The surface this nanobody covers is a mostly helical face of the phosphocarrier protein HPr from Aquisphaera, where hydrophobic side chains lie among charged ones and neighboring loops form the edges. Every statement about binding here goes back to a calculated assessment of the interface, and neither structures nor outcomes are measured.

Target sequence: METRVDADAECPAPVARREVTIVNAYGLHMRPSTRFVKLAGTFRSDVWVDFRGARANGKSLLEMTCLGAEHGTSLEIEAKGPDAEQAVAALAELVAAGFHMDDENS

Starting nanobody (VHH): QVQLAESGGGLVQPGGSLRLSCSASGGTSSIFAMGWYRQAPGKQRELVASIFNLERDFTNYADSVKGRFTISRDNVEKRVYLEMNNLKPEDTAVYYCNADADFVDYWGQGTQVTVSS

Computed backbone of the complex, before any changes:
């Protein structure tokens, strides 16, 4: 069933979600969070990351670092906006590559 | 330690084109992102374009250059280019190459671009 929201947009903004696993040995500390935030900041969509019931603004370094996600745990990346699919795809790729933390073998 | 060398700047008339090149050497770490910044006299340095080293290159542009400038890179050579078309006097600045390697921002010496009739 399609719902129309008259006060806002005629069509809801695209939403995309992707679950990813942390593969770098020290998890989501300040350095990988910095890379995530840097990439996320280039997308027009809002970006959020969910971890064990906590939700972080994917464009906020403080919020991302505070999630404290560890090696081997899973995050859900959610984006809403005109480039949502591209955002989750790029950010999931970054997470899956271990944030390019080459010195953090798991 | 990464070292960056820019080339391709110069004097050009409005509406003209230039191609900047930047090469990275000396580093032992992978480069996460490269890009171009510019600084006009009396202004702060501003981002012009960036390219992120993902499986697919992802590019980002300042609104003022969108549609006129194109960033690209040579995947093998650690080199980035900036194609600048339809240049305007407002594009006059020193252009700096930037690379993010090992969580450190490295900067080139800069190359002057002057757009004047």
């Amino acid at each position: 069933m399609e719902t129309r929201v008259d006060a806002d947009a005629e069509c809801p903004a695209p939403v995309a979600r992707r679950e990813v696993t942390i593969v770098n040995a020290y998890g989501l500390h300040m350095r990988p969070s910095t890379r995530f935030v840097k990439l996320a900041g280039t997308f027009r969509s809002d970006v959020w990351v969910d971890f064990r019931g906590a939700r972080a603004n994917g464009k906020s370094l403080l919020e991302m670092t505070c999630l404290g996600a560890e090696h081997g745990t899973s995050l859900e990346i959610e984006a809403k906006g005109p480039d949502a699919e591209q955002a989750v795809a790029a950010l999931a790729e970054l997470v899956a590559a271990g944030f390019h933390m080459d010195d953090e073998n798991s | 330690q990464v070292q960056l060398a820019e080339s391709g700047g110069g004097l050009v008339q409005p509406g003209g084109s230039l191609r900047l090149s930047c090469s990275a050497s000396g580093g032992t770490s992978s480069i996460f992102a490269m890009g171009w910044y510019r600084q006009a006299p009396g202004k702060q340095r501003e981002l012009v374009a960036s390219i992120f080293n993902l499986e697919r290159d992802f590019t980002n542009y300042a609104d003022s250059v969108k549609g006129r400038f194109t960033i690209s890179r040579d995947n093998v050579e650690k080199r980035v280019y900036l194609e600048m078309n339809n240049l305007k006097p407002e594009d006059t600045a020193v252009y700096y190459c930037n690379a993010d390697a090992d969580f450190v921002d490295y900067w080139g010496q800069g190359t002057q671009v002057t757009v004047s009739s």

Residues are numbered sequentially along each chain, not by an antibody scheme. In the starting model, the binder's Phe32, Phe52, Phe58 and Phe103 rest on the target, while its Asp100 and Asp105 form salt bridges with target Lys38. Each step makes substitutions in the baseline, the best binder so far, and is compared with it.

Step 1 is D105W, in CDR3, and predicted binding is far weaker. Binder Asp105 pairs its negative charge with target Lys38. Tryptophan removes that charge and adds a large ring, and the model no longer places the binder with confidence. The lost salt bridge, the extra bulk or both could be responsible. The starting design remains the baseline.

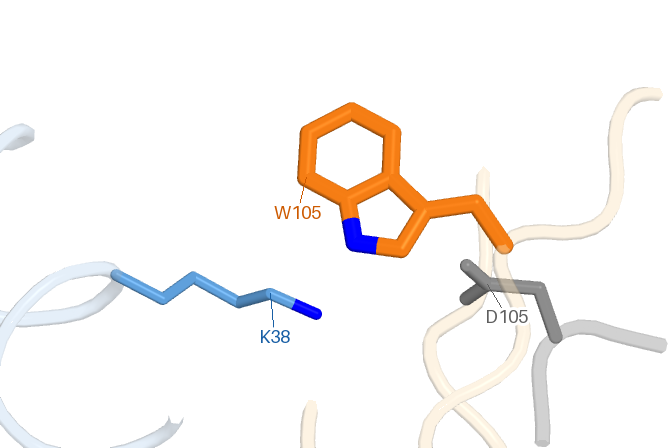
D105W beside target Lys38, with the old side chain in gray, the new one in orange and the target's residues in blue. The close-ups each come from a single predicted structure, whose polar contacts are dashed; the text goes by what most predictions agree on, which may be fewer bonds.

Step 2, L54F in CDR2, is disfavored by the calculation. Binder Leu54 lies against target Ala90, whereas the phenylalanine variant has no reliable pose from which to read contacts. Both side chains are hydrophobic, so shape may be the difficulty: a rigid ring needs room that a branched, more adaptable leucine does not. Leu54 stays.

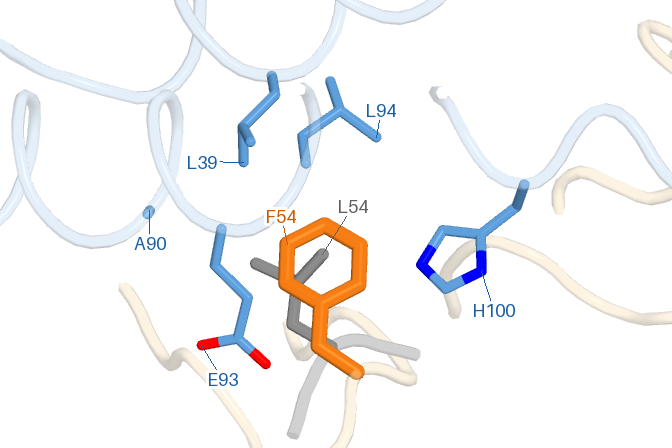
L54F with target Leu39, Ala90, Glu93, Leu94 and His100.

Step 3 makes F103H in CDR3, and predicted binding weakens. Binder Phe103 lies against target Arg31, Arg35 and Met101. Histidine keeps the Met101 contact but leaves the arginines, instead touching and hydrogen bonding to target Asp103. Binder Asp100 also gains a salt bridge with target Arg31. These new polar contacts apparently do not repay the loss of a nonpolar ring lying along the long arginine side chains, and the substitution is dropped.

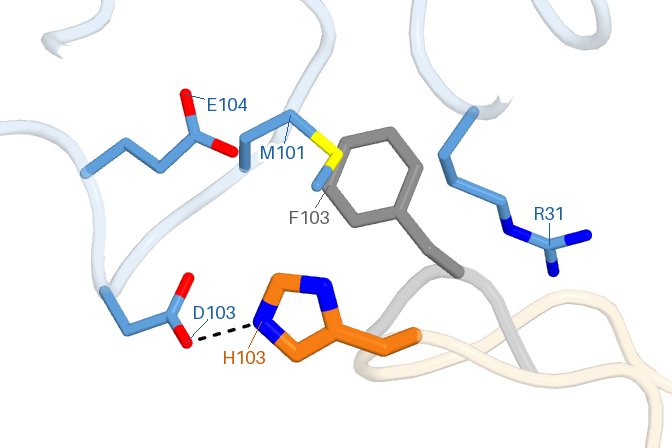
F103H with target Arg31, Met101, Asp103 and Glu104, the old binder superimposed on the new pose.

Step 4 combines E55A in CDR2 with D102N in CDR3, and predicted binding is stronger. Binder Glu55 has a backbone hydrogen bond with target Glu93, but also brings its own negative charge close to that carboxylate. Ala55 still touches Glu93, without the hydrogen bond or the like charge. Binder Asp102 only grazes target Arg31 and Arg35, and Asn102 only grazes Arg35. Relief of repulsion is a plausible reason for the gain, although neither substitution is tested alone. Both enter the baseline.

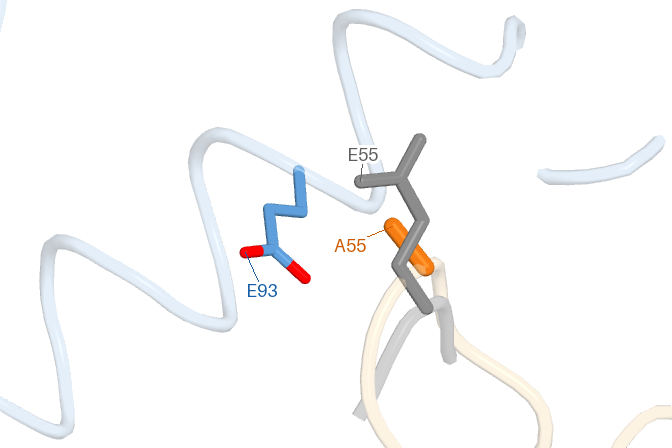
E55A next to target Glu93.

Step 5 pairs S29G in CDR1 with F52L in CDR2, a combination the calculation strongly disfavors. Binder position 29 makes no lasting contact as serine or glycine. Binder Phe52 spans target Lys38, Leu39 and Thr42, while leucine reaches only Leu39, and binder Leu54 loses its contact with target Ala90. The reduced coverage of the helix suggests that the broad ring matters, but added loop flexibility from glycine cannot be excluded. Neither substitution is kept.

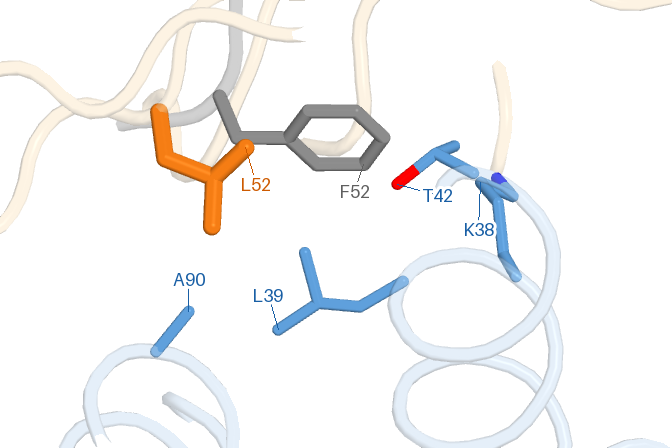
F52L among target Lys38, Leu39, Thr42 and Ala90.

In step 6, F52E makes predicted binding much weaker. The binder ring that covers target Lys38, Leu39 and Thr42 gives way to a carboxylate, and the modelled complex becomes uncertain. Glutamate might seem a natural partner for the lysine, but it would probably have to shed water next to a leucine. Together with step 5, this points to a site that prefers a broad nonpolar surface. The baseline keeps Phe52.

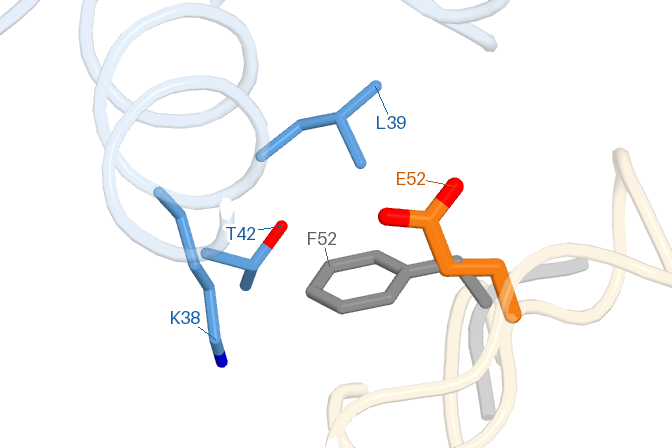
F52E with target Lys38, Leu39 and Thr42, the variant overlaid on the earlier design's pose.

Step 7 places F32E in CDR1 and is heavily disfavored by the calculation. Binder Phe32 sits against target Arg35, Leu94 and His100; with glutamate, no dependable arrangement emerges. As at position 52, a nearby positive charge does not appear sufficient to accommodate an acid where a ring meets hydrophobic surface. The variant is set aside.

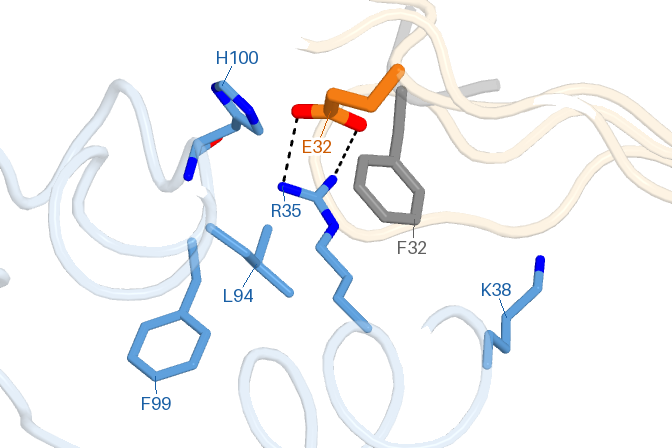
F32E with target Arg35, Lys38, Leu94, Phe99 and His100.

Step 8, S29P in CDR1, leaves predicted binding essentially unchanged. Neither serine nor proline holds a steady contact with the target. Proline restricts the backbone, so the result suggests that this part of the binder loop tolerates the constraint without profiting from it. The baseline retains Ser29.

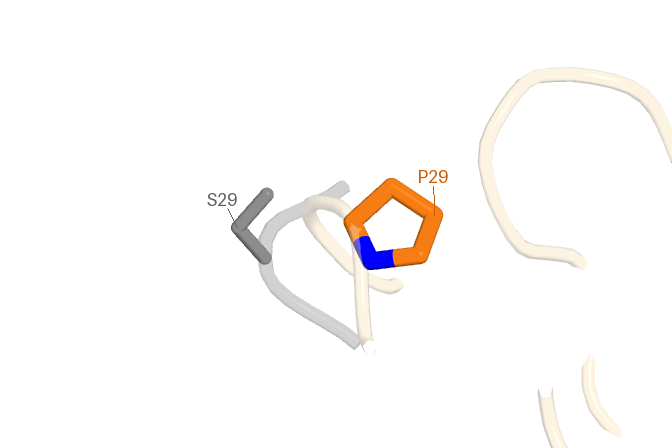
S29P, with the old binder superimposed on the new pose and no target residue near enough to draw.

Step 9 introduces N53S and A55W together in CDR2, and predicted binding is weaker. Binder Asn53 has a backbone hydrogen bond with target His100, which Ser53 merely brushes. Binder Trp55 keeps the contact that alanine makes with target Glu93 and adds a hydrogen bond, but the pose shifts and binder Leu54 comes away from target Ala90. The bulky indole may displace the loop, though its effect cannot be separated from that of the serine. The pair is discarded.

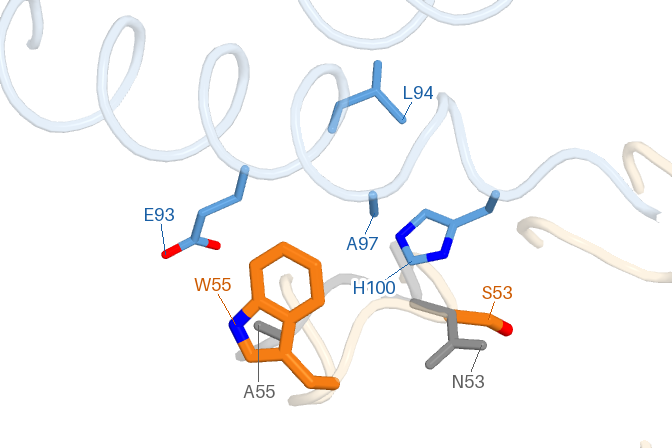
A55W and N53S with target Glu93, Leu94, Ala97 and His100.

Step 10 is D100N in CDR3, and the calculation favors it. Binder Asp100 forms a salt bridge with target Lys38; the neutral, similarly sized asparagine rests against that lysine instead. The binder's framework gains contacts: Leu47 meets target Thr42, Asn60 hydrogen bonds to the Thr42 backbone, and Asp63 reaches target Arg44. Meanwhile, binder Phe32 loses its packing against target His100, and binder Leu54 against target Ala90.

One interpretation is that binder Asp105 already supplies a countercharge for the lysine, so another acid adds little and neutralizing it lets the binder settle differently. D100N joins the baseline.

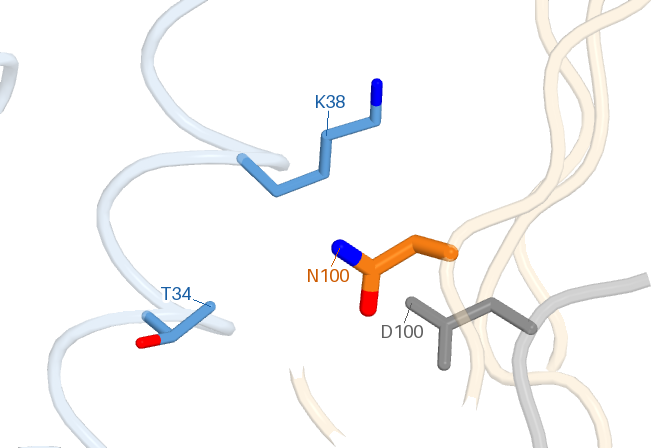
D100N near target Thr34 and Lys38.

With F58N in CDR2, step 11 gives far weaker predicted binding. Binder Phe58 covers target Leu39, Phe43 and Ala90, a wholly nonpolar patch, and the asparagine variant cannot be positioned with confidence. A small polar amide probably neither fills that space nor finds hydrogen bond partners there. Phe58 is retained.

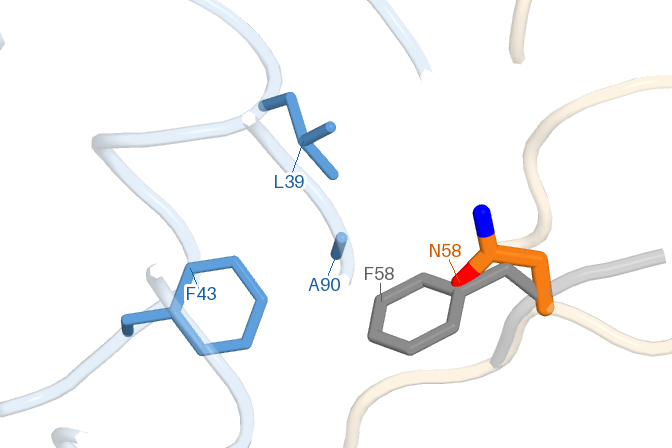
F58N with target Leu39, Phe43 and Ala90, the variant placed on the earlier design's pose.

Step 12 joins F32L in CDR1 to D105N in CDR3, and predicted binding falls sharply. In the baseline, binder Phe32 contacts target Arg35 and Leu94, and binder Asp105 forms a salt bridge with target Lys38. The variant yields no trustworthy pose. Each substitution looks conservative, yet together they remove an aromatic face and the acid still paired with the lysine. Steps 1 and 7 suggest that either position could matter, so the loss is assigned to neither alone. The baseline stands.

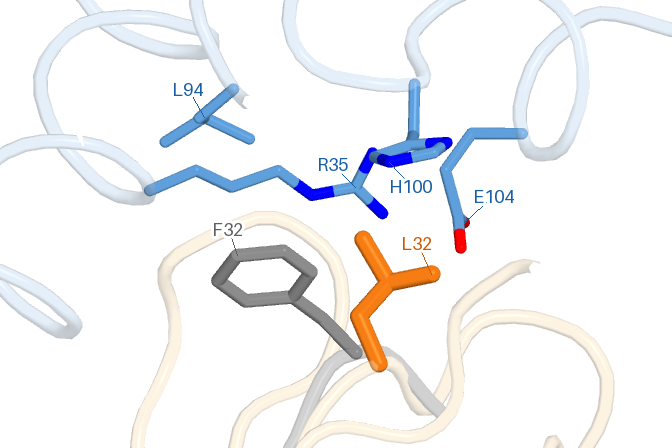
F32L with target Arg35, Leu94, His100 and Glu104, the variant overlaid on the earlier design's pose.

Step 13, A33R in CDR1, is strongly disfavored by the calculation. Binder Ala33 makes only glancing contact with target Lys38, and with arginine the binder's placement is uncertain. A long, positive side chain could both crowd this spot and repel the lysine. Ala33 stays.

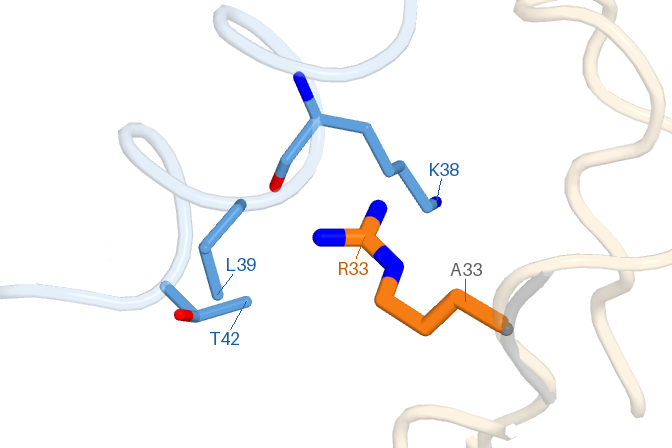
A33R with target Lys38, Leu39 and Thr42, the variant superimposed on the earlier design's pose.

Step 14 makes L54D in CDR2, and predicted binding is much weaker. In this baseline, binder Leu54 only skims target Leu39, Leu94 and His100, yet the aspartate variant has no convincing pose. Such light contacts do not by themselves explain so large a loss. Bringing a charge near the target's leucines may be costly, which, alongside step 2, suggests a preference for a medium-sized aliphatic side chain. Leucine is kept.

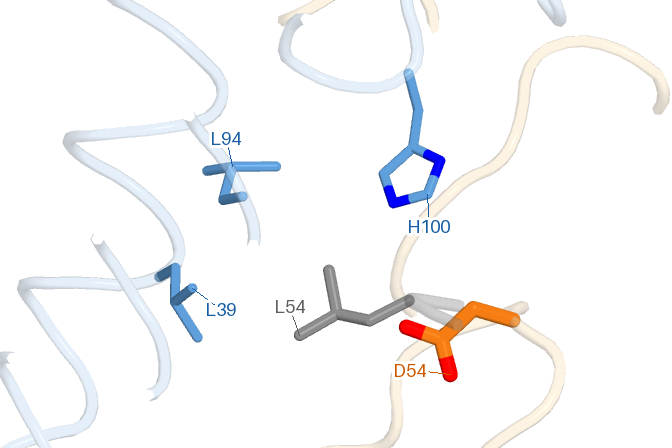
L54D with target Leu39, Leu94 and His100, the variant placed on the earlier design's pose.

In step 15, N100G in CDR3 is heavily disfavored by the calculation. Binder Asn100 rests against target Lys38, which glycine scarcely reaches. The changes spread: binder Phe103 gains target Met30 but loses Arg35 and Met101, and binder Phe32 loses target Leu94. Since asparagine ranks above both aspartate and glycine, removing the charge is evidently not enough. A side chain here may support the lysine and help hold the shape of CDR3, and the baseline keeps Asn100.

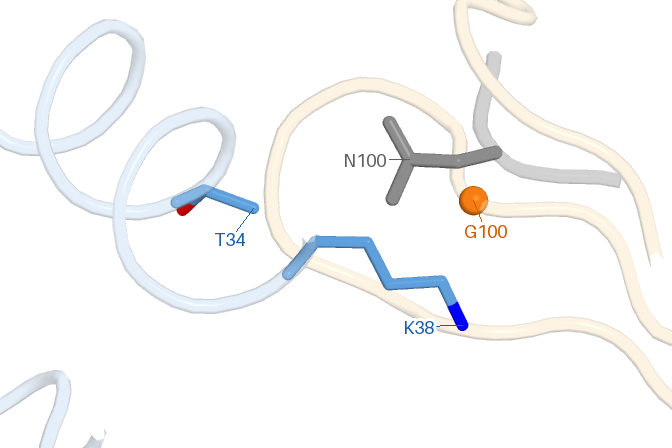
N100G near target Thr34 and Lys38.

Step 16 makes N53P in CDR2, and predicted binding is stronger. Binder Asn53 by now only brushes target His100, and proline has no persistent target contact. The gains appear elsewhere, with binder Ala33 settling against target Lys38 and binder Leu54 against target His100. Proline may act indirectly, holding the loop in a shape that suits this surface. The substitution is carried forward.

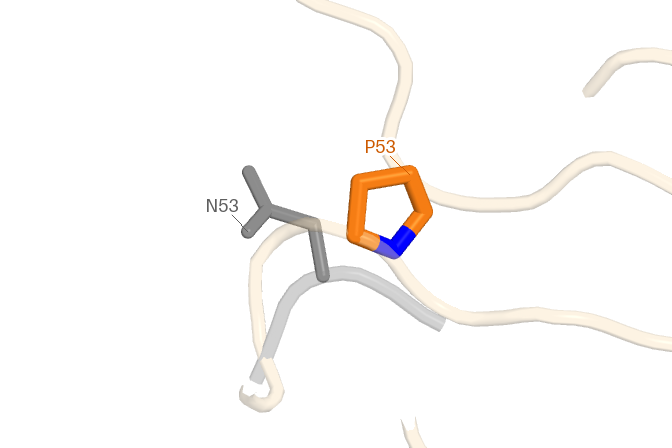
N53P, with no target residue close enough to be shown.

The best design overall is the one from step 16, carrying N53P, E55A, D100N and D102N. Its predicted binding is far stronger than that of the starting nanobody, and its interface is modelled with confidence.

Final sequence: QVQLAESGGGLVQPGGSLRLSCSASGGTSSIFAMGWYRQAPGKQRELVASIFPLARDFTNYADSVKGRFTISRDNVEKRVYLEMNNLKPEDTAVYYCNANANFVDYWGQGTQVTVSS

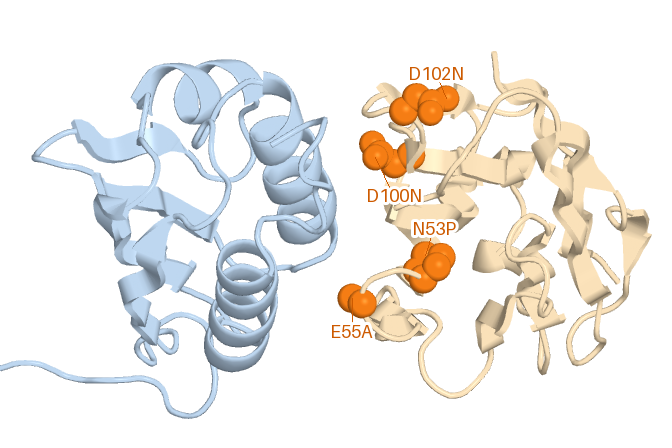
The whole final complex, with the target in pale blue, the binder in pale orange and the side chains that differ from the start as orange spheres.

For this target, the predictions favor aromatic side chains spread across the helical face. Binder Phe32 covers target Arg35, Lys38 and Leu94; binder Phe52 covers Lys38, Leu39 and Thr42; binder Phe58 covers Leu39 and Phe43; and binder Phe103 covers Arg31, Arg35 and Met101. Around target Lys38, the favored binder has an acid at 105, a neutral amide at 100 and a small residue at 33, with hydrogen bonds from its Tyr37 and Asn98.

In CDR2, the calculation prefers proline at 53 and leucine at 54, while alanine at 55 is favored in company with CDR3 Asn102. The final model also shows salt bridges from binder Arg56 to target Glu93 and from binder Asp63 to target Arg44, with binder Leu47 and Asn60 against target Thr42, though no step tests those positions.

The predictions argue against replacing the phenylalanines with smaller or polar residues, placing acids against hydrophobic surface, putting bulky or positive side chains beside target Lys38, and using glycine at binder position 100. They favor preserving the broad aromatic packing over trading it for an added hydrogen bond or salt bridge.